A tryptophan on one strand of the target, an SsgA family sporulation and cell division regulator from Actinomycetes, lies amid the site this nanobody is modelled to cover. Every structure and every change in binding here comes from computation, not experiment.

Target: MQLRLVLGDDRAVAVPATLSYSRDLPYAVTATFHTADGDIAWVFGRDLLCAGVETPSGDGDVAVWPSVVDGHEVICLSLSSPTGSALLEAEVAAVEEFLDLAYTAVPAGTEGEHLDLDAELAALLSDDPSPQP

Starting nanobody: QVQLVESGGGLVQAGGSLRLSCAASGFTFEPPLMAWYRQAPGKEREWVAAIDLVRDSTKYADSVKGRFTISRDNAKNTVYLQMNSLKPEDTAVYYCYVVSGRSYWGQGTQVTVSA

Computed backbone of the complex, before any changes:
């Protein structure tokens, strides 16, 4: 899907990005931004993205909320790191379609059925839920 | 240093009005979003209203639509919640929520609506 980087006021620039979901990480989604300097990945909660479609929702360095631009519904994402912050917007329909596919693959409440317990513990012990620069 | 200063809470009779204020300062970036949440005793915190400060758009929870109005001061990062036609079920601690890179929460202000 295409995301738009908000530069201020009325300016926004399309940024090539991929939303991805894996049954191996059933609680998470990954947003990968394809920049001239390579890919930048942000991992955050599937349920955070889902909640953010309806109401403002935030956890650590990620916040998601619904908004309207020129009568057009969008989903806003705020991402922060030690070096800066970015404000992004996505088409609501694209985010909703992605979430429908992700929750069809692993319905809410069944996430544990798709995890290797040893792999889940290893990931939780080795990783910070914050994005890695 | 990011600072959130909430004010305007208190005790009011049903049908009355209150105006909450949240003044936000110390941000590296102007906040793109400010919002109000509330938490009644024994309940989960729930969203009430939000204003997108980049797009100047507002949204409300169904339970307060038509009674509450969120607005902002153009000269400051101050957001107001005008609460009209208050009901006892509006009794809660009201929290200011601000996104500026990270999410920030105020300390809360008590609103009590007596029958």
């Amino acid at each position: 899907m295409q995301l738009r980087l908000v530069l201020g006021d009325d300016r926004a620039v399309a940024v090539p990005a991929t939303l991805s979901y894996s049954r191996d990480l059933p609680y998470a989604v990954t947003a990968t931004f394809h920049t001239a300097d390579g890919d930048i990945a942000w991992v955050f909660g599937r349920d955070l993205l889902c909640a953010g479609v309806e109401t403002p929702s935030g956890d650590g360095d990620v916040a998601v909320w619904p908004s309207v631009v020129d009568g057009h519904e969008v989903i806003c994402l705020s991402l922060s790191s030690p070096t800066g912050s970015a404000l992004l917007e996505a088409e609501v329909a694209a985010v909703e379609e992605f979430l429908d596919l992700a929750y069809t693959a692993v319905p809410a409440g069944t996430e544990g059925e798709h995890l290797d317990l040893d792999a889940e513990l290893a990931a939780l012990l080795s990783d910070d839920p914050s994005p890695q620069p | 240093q990011v600072q959130l200063v909430e004010s305007g809470g208190g005790l009011v009779q049903a049908g009355g009005s209150l105006r909450l204020s949240c003044a936000a300062s110390g941000f590296t970036f102007e906040p793109p979003l400010m919002a109000w949440y509330r938490q009644a005793p024994g309940k989960e915190r729930e969203w009430v209203a939000a204003i997108d400060l980049v797009r100047d758009s507002t949204k409300y929870a169904d339970s307060v639509k038509g009674r509450f109005t969120i607005s902002r001061d153009n000269a400051k990062n101050t957001v107001y919640l005008q609460m009209n036609s208050l009901k006892p079920e509006d009794t809660a601690v009201y929290y200011c929520y601000v996104v500026s890179g990270r999410s920030y929460w105020g300390q809360g202000t008590q609103v009590t609506v007596s029958a």

Numbering is sequential along each chain. At the start, binder Pro32, Leu33 and Val99 surround that tryptophan, target Trp65, while binder Leu33, Trp47 and Ala50 meet target Pro56. Each variant is compared with its parent, the best design so far. Mutations are always in the binder.

## Variant 1

Are Glu30Asp, Asp52Pro and Asp56Gly expected to increase affinity for the target?

Prediction: Yes, an increase is expected.

In CDR2, Asp52 hydrogen-bonds to target Trp65 and Ser67, whereas Pro52 has no steady partner. Gly56 brushes target Ser67 to Val69, which Asp56 does not, and position 30 stays out of contact. Binder Val54 and Arg55 newly reach target Asp10. Proline and glycine may reshape the loop, and shedding negative charge may suit this acidic target, but neither idea is isolated. This variant becomes the parent.

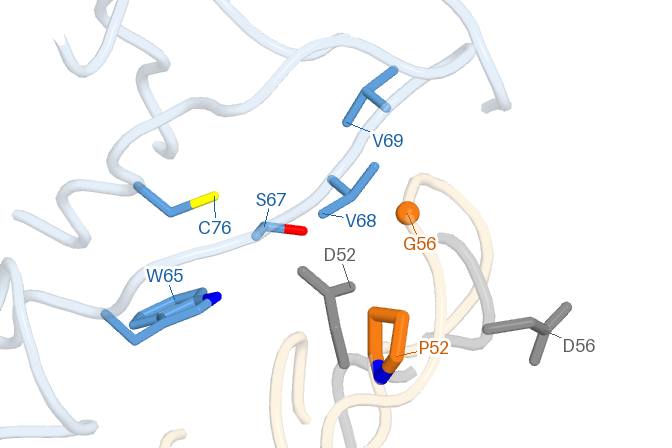
Asp52Pro and Asp56Gly near target Trp65, Ser67 and Val69, with old side chains gray, new ones orange and target residues blue. Throughout, dashed lines are the polar contacts of just the one model drawn; the description keeps to bonds found in a majority of the models.

## Variant 2

Is binding lost with Pro32His, Arg55Asn and Ser103Tyr?

Prediction: Yes, binding declines sharply.

The nanobody settles in a different pose. His32 leaves target Trp65 for Tyr27 and Asp47, and Tyr103 lies against target Ala28, Val43 and Leu124. Neutral Asn55 gives up the arginine's salt bridge to target Glu89, which may help hold the original pose.

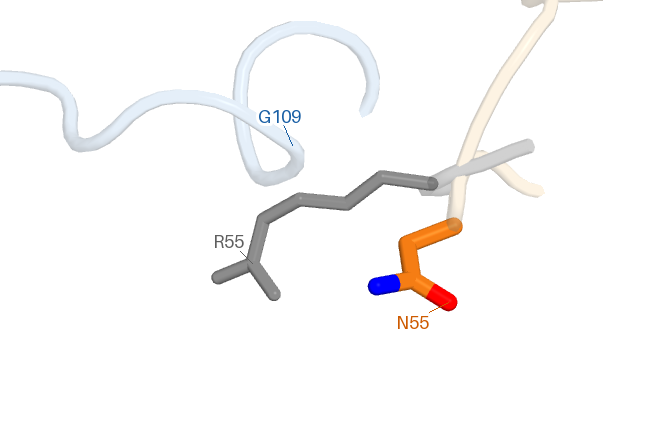
Arg55Asn near target Gly109, with the parent superposed on the variant.

## Variant 3

Which binds more tightly, the parent or a variant with Arg55Gly, Gly56Asp and Ser103Val?

Prediction: The parent, by far.

No reliable pose emerges. Glycine cannot replace Arg55's packing on target Val6 and Val69 or its pairing with Glu89. Asp56 restores a charge near target Val68, and Val103 puts a branched group by target Gly58 and Gly60. Any of these could contribute.

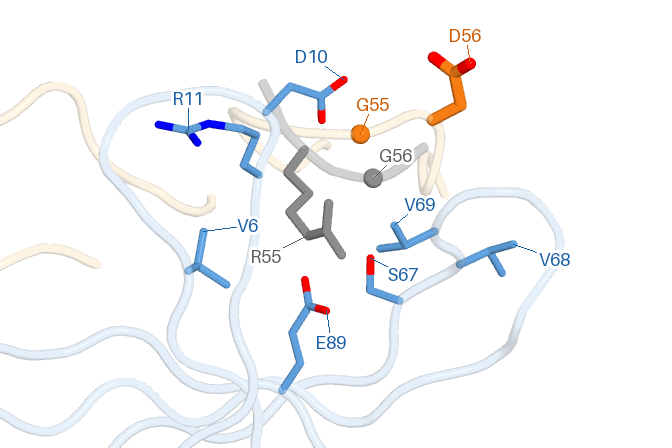
Arg55Gly and Gly56Asp near target Val6, Val69 and Glu89, superposed on the parent's pose.

## Variant 4

Do Pro32Leu and Tyr97Phe hurt or help binding?

Prediction: They help.

In CDR1, Leu32 keeps the proline's contact with target Trp65 and also reaches Leu87. In CDR3, Phe97 lacks the hydroxyl and rests on target Ser57 as well as Pro56. Binder Phe29 gains target Thr83 and Gly84, while binder Val54 trades target Asp10 for Leu87. Fuller nonpolar packing is a plausible reason, though the mutations cannot be credited separately. Both carry forward into the new parent.

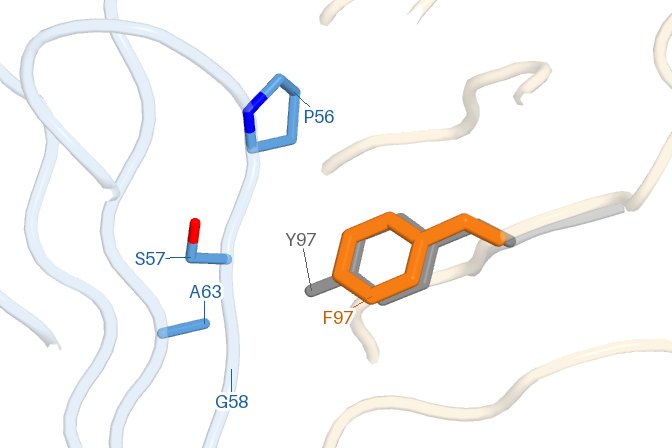
Tyr97Phe beside target Pro56, Ser57 and Gly58.

## Variant 5

After Pro52Asp and Ser103Thr, does the binder attach better than before?

Prediction: No, it attaches much less well.

Asp52 recovers its hydrogen bonds to target Trp65 and Ser67. Thr103 packs against target Gly58 and bonds to the Gly60 backbone, where serine only grazes. Although binder Phe29 loses target Thr83, the contacts do not explain so large a drop. Polar groups must shed water to pair up, so extra hydrogen bonds need not pay.

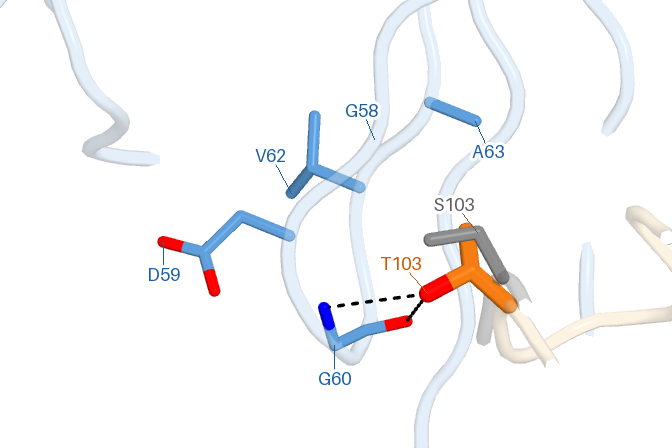
Ser103Thr beside target Gly58, Asp59 and Gly60.

## Variant 6

How does a variant with Lys59Leu and Phe97Met stack up against the parent on binding?

Prediction: Behind it.

Leu59 in CDR2 rests on target Pro66 just as lysine does, but without the charge. Met97 only skims target Pro56 and leaves Ser57, suggesting that a flexible chain covers this patch less well than a flat ring.

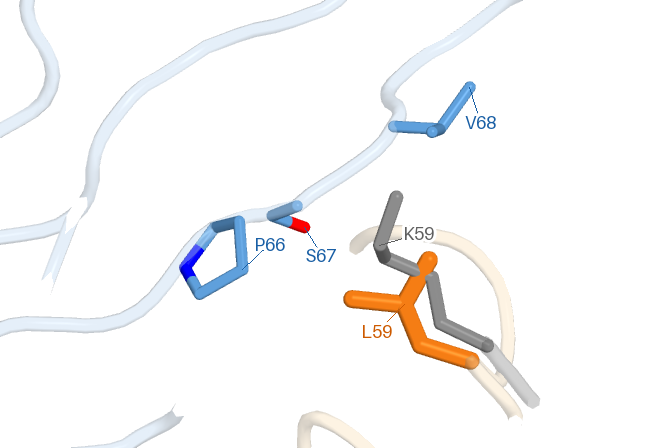
Lys59Leu beside target Pro66, Ser67 and Val68.

## Variant 7

Should Leu33Ile, Pro52Val and Arg102Phe raise affinity?

Prediction: No; a large decrease is expected.

The model finds no convincing pose. Phe102 in CDR3 cannot keep the arginine's salt bridge to target Asp61. Ile33 moves a branch point where leucine fits against target Pro56 and Trp65, and Val52 removes proline's backbone restraint. Their effects cannot be separated.

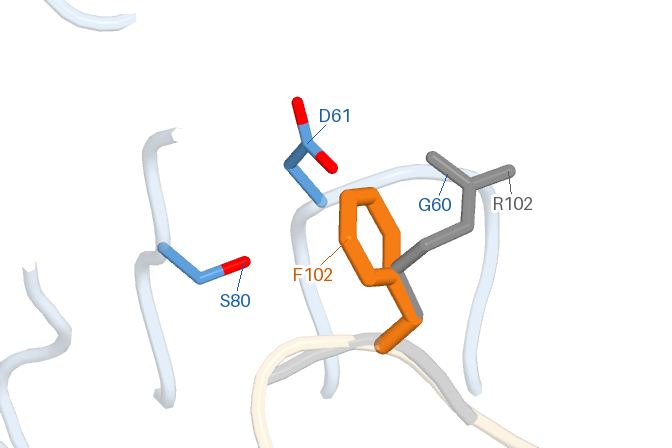
Arg102Phe near target Gly60 and Asp61, superposed on the parent's pose.

## Variant 8

Does binding suffer with Phe29Gln and Leu33Phe?

Prediction: Yes, severely.

Gln29 hydrogen-bonds to target Ser85, replacing a ring that lies across Thr83 to Ser85. Phe33 still meets target Pro56 and Trp65, but neighbouring binder Leu32 loses target Trp65 and Leu87. The larger residue at 33 may push its neighbour away.

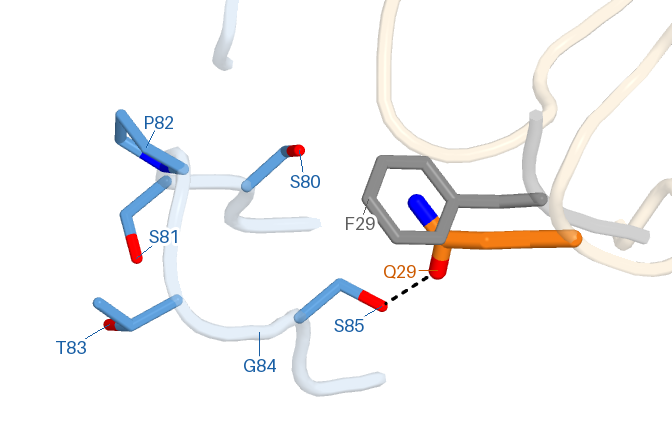
Phe29Gln beside target Thr83, Gly84 and Ser85.

## Variant 9

Compare the Arg55Trp, Arg102Gln variant with the parent: which holds the target more tightly?

Prediction: The parent does, by a wide margin.

The variant has no dependable placement. Both mutations remove a positive charge, one paired with target Glu89 and the other with Asp61. Tryptophan's bulk and glutamine's polarity seem unable, together, to make up for those salt bridges.

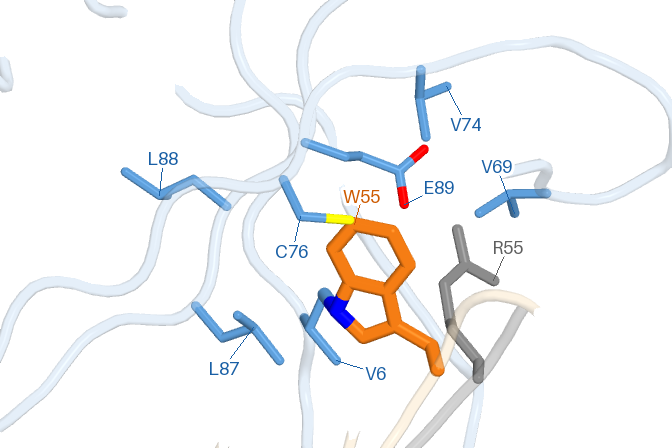
Arg55Trp near target Val69, Leu87 and Glu89.

## Variant 10

Is the pairing of Phe29Pro and Phe97Met a help or a hindrance to binding?

Prediction: A hindrance.

Pro29 keeps only a faint contact with target Ser85, and Met97 again merely skims target Pro56. Both variants with Met97 decline, which casts suspicion on it, though lost coverage at 29 may matter too.

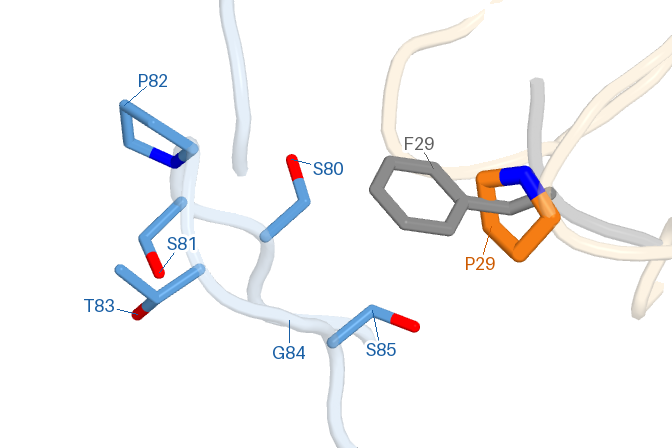
Phe29Pro beside target Thr83, Gly84 and Ser85.

## Variant 11

Do Leu33Tyr, Ala35Asn and Phe97Tyr make the binder attach better?

Prediction: No, it attaches far less well.

No pose is well supported. In the parent, all these positions face target Pro56, Ala35 only lightly. Larger, more polar side chains probably crowd that nonpolar ring. Tyr97 occurs in earlier designs that do dock, so it is unlikely to be the whole cause.

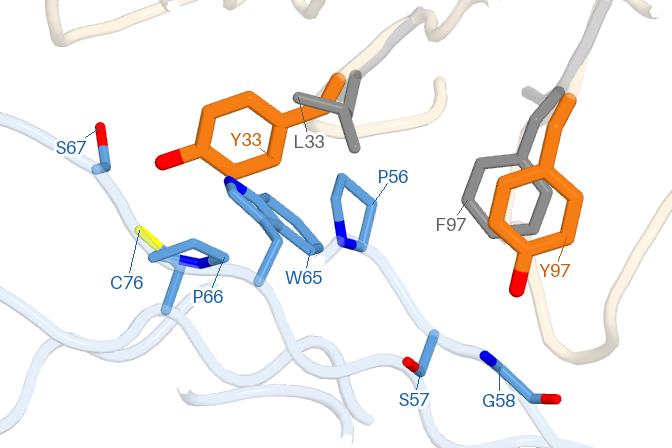
Phe97Tyr and Leu33Tyr near target Pro56 and Trp65, superposed on the parent's pose.

## Variant 12

Where do Leu33Val and Ala50Gly leave binding relative to the parent?

Prediction: Far behind.

Here the side chains shrink, and the placement is again uncertain. Valine may be too short to span target Pro56 and Trp65 as leucine does, while Gly50 removes a methyl group at the edge of that proline.

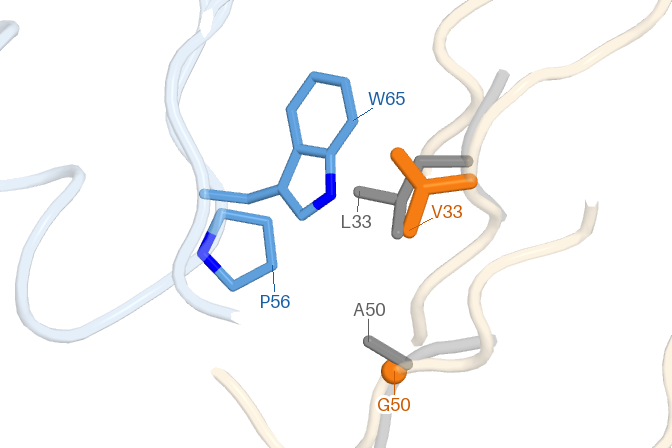
Leu33Val and Ala50Gly near target Pro56 and Trp65.

## Variant 13

Is higher affinity expected from Arg55Gly and Ser103Val?

Prediction: No; a steep fall is expected.

These mutations return on the newer parent, with Gly56 intact, and still yield no reliable pose. Asp56 is therefore not needed for such a collapse. Losing Arg55's contacts with target Asp9, Val69 and Glu89 is a likely cost, but Val103 remains a suspect.

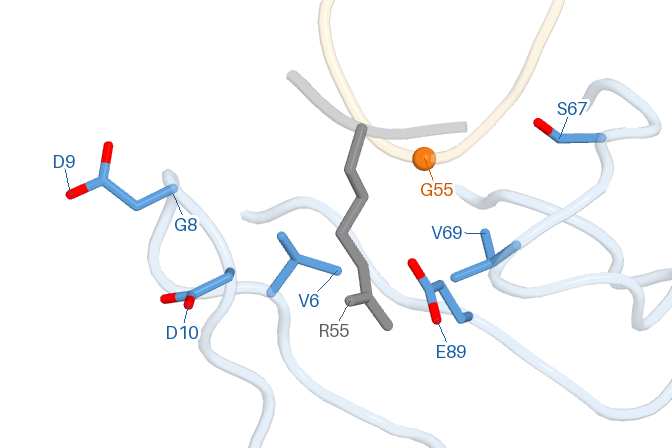
Arg55Gly near target Asp9, Val69 and Glu89.

## Variant 14

Is binding lost with Leu33His, Phe97Ser and Gly101Gln?

Prediction: Yes, it declines greatly.

The model cannot settle on a complex. His33 and Ser97 replace nonpolar cover on target Pro56 with polar groups. Gln101 adds a side chain where the CDR3 backbone hydrogen-bonds to target Ser80, possibly obstructing that approach.

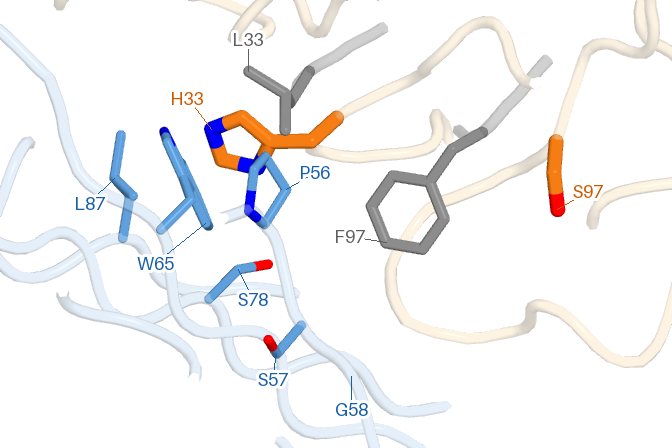
Leu33His and Phe97Ser near target Pro56, Ser57 and Trp65.

## Variant 15

Which is the tighter binder, the Lys59Ser, Ser103Asn variant or the parent?

Prediction: The parent, by a long way.

Short Ser59 loses target Pro66. Asn103 gains hydrogen bonds to the backbone of target Gly60 and Val62, yet binder Phe97 leaves target Pro56 and Ser57, and binder Phe29 leaves target Thr83. As with Thr103, closer contact here may disturb packing elsewhere.

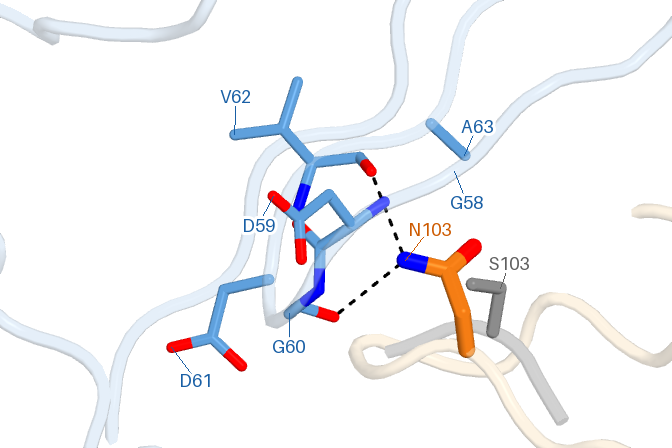
Ser103Asn beside target Gly58, Gly60 and Val62.

## Variant 16

Do Gly56Arg, Ser57Thr and Gly101Pro help binding or hurt it?

Prediction: They hurt it badly.

No credible pose results. In the parent, binder Ser57 pairs backbone to backbone with target Val68, and binder Gly101 bonds to target Ser80. Replacing the flexible glycines may distort both contacts, and proline also lacks a backbone NH.

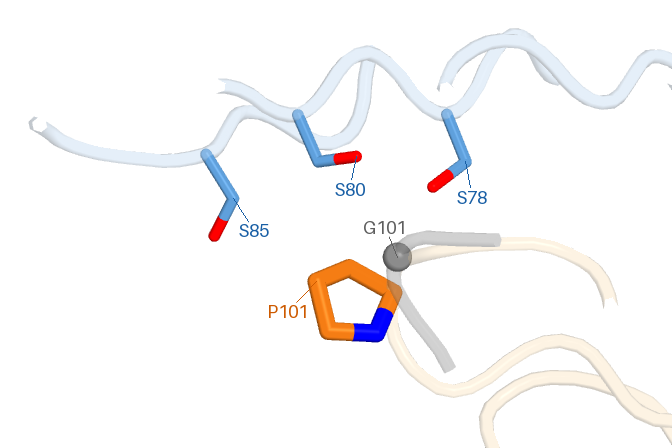
Gly101Pro near target Ser78, Ser80 and Ser85.

## Variant 17

With Arg102Tyr and Ser103Gln, does the binder attach better than before?

Prediction: No, far less well.

The placement is once more unreliable. Tyr102 forfeits the salt bridge to target Asp61, and Gln103 needs more room beside target Gly58 to Gly60. Either could unsettle CDR3.

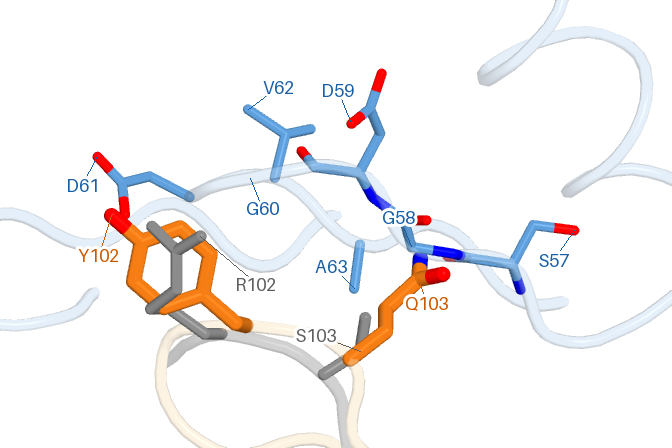
Arg102Tyr and Ser103Gln near target Gly58 to Asp61, superposed on the parent's pose.

## What the target wants

The best design is variant 4, carrying Glu30Asp, Pro32Leu, Asp52Pro, Asp56Gly and Tyr97Phe. It has a confidently modelled interface and is predicted to bind far better than the starting nanobody.

Final sequence: QVQLVESGGGLVQAGGSLRLSCAASGFTFDPLLMAWYRQAPGKEREWVAAIPLVRGSTKYADSVKGRFTISRDNAKNTVYLQMNSLKPEDTAVYYCFVVSGRSYWGQGTQVTVSA

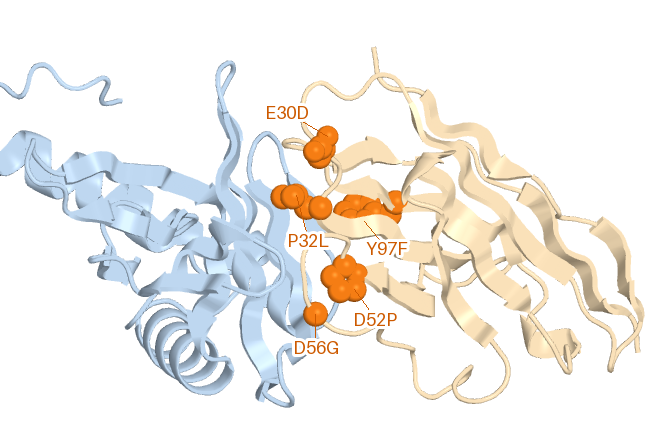
The final complex, with the target pale blue, the binder pale orange and side chains that differ from the start as orange spheres.

Since mutations always come in groups, individual preferences are inferences. The predictions favor a closely fitted nonpolar centre: binder Leu32, Leu33 and Val99 on target Trp65, and binder Leu33, Trp47 and Phe97 on target Pro56, whose backbone bonds to binder Tyr37. Every variant replacing Leu33, whether with something larger, smaller or differently branched, is predicted to be far weaker.

Around that centre, they favor a ring at binder 29 over target Thr83 to Ser85, a long side chain at binder 59 against target Pro66, and binder Arg55 and Arg102 paired with target Glu89 and Asp61. Binder Pro52, Gly56 and Gly101 appear to suit the loops, and a small serine is preferred at 103.

The predictions argue against removing either arginine, crowding or hollowing the space around target Pro56, and trading nonpolar packing for extra hydrogen bonds.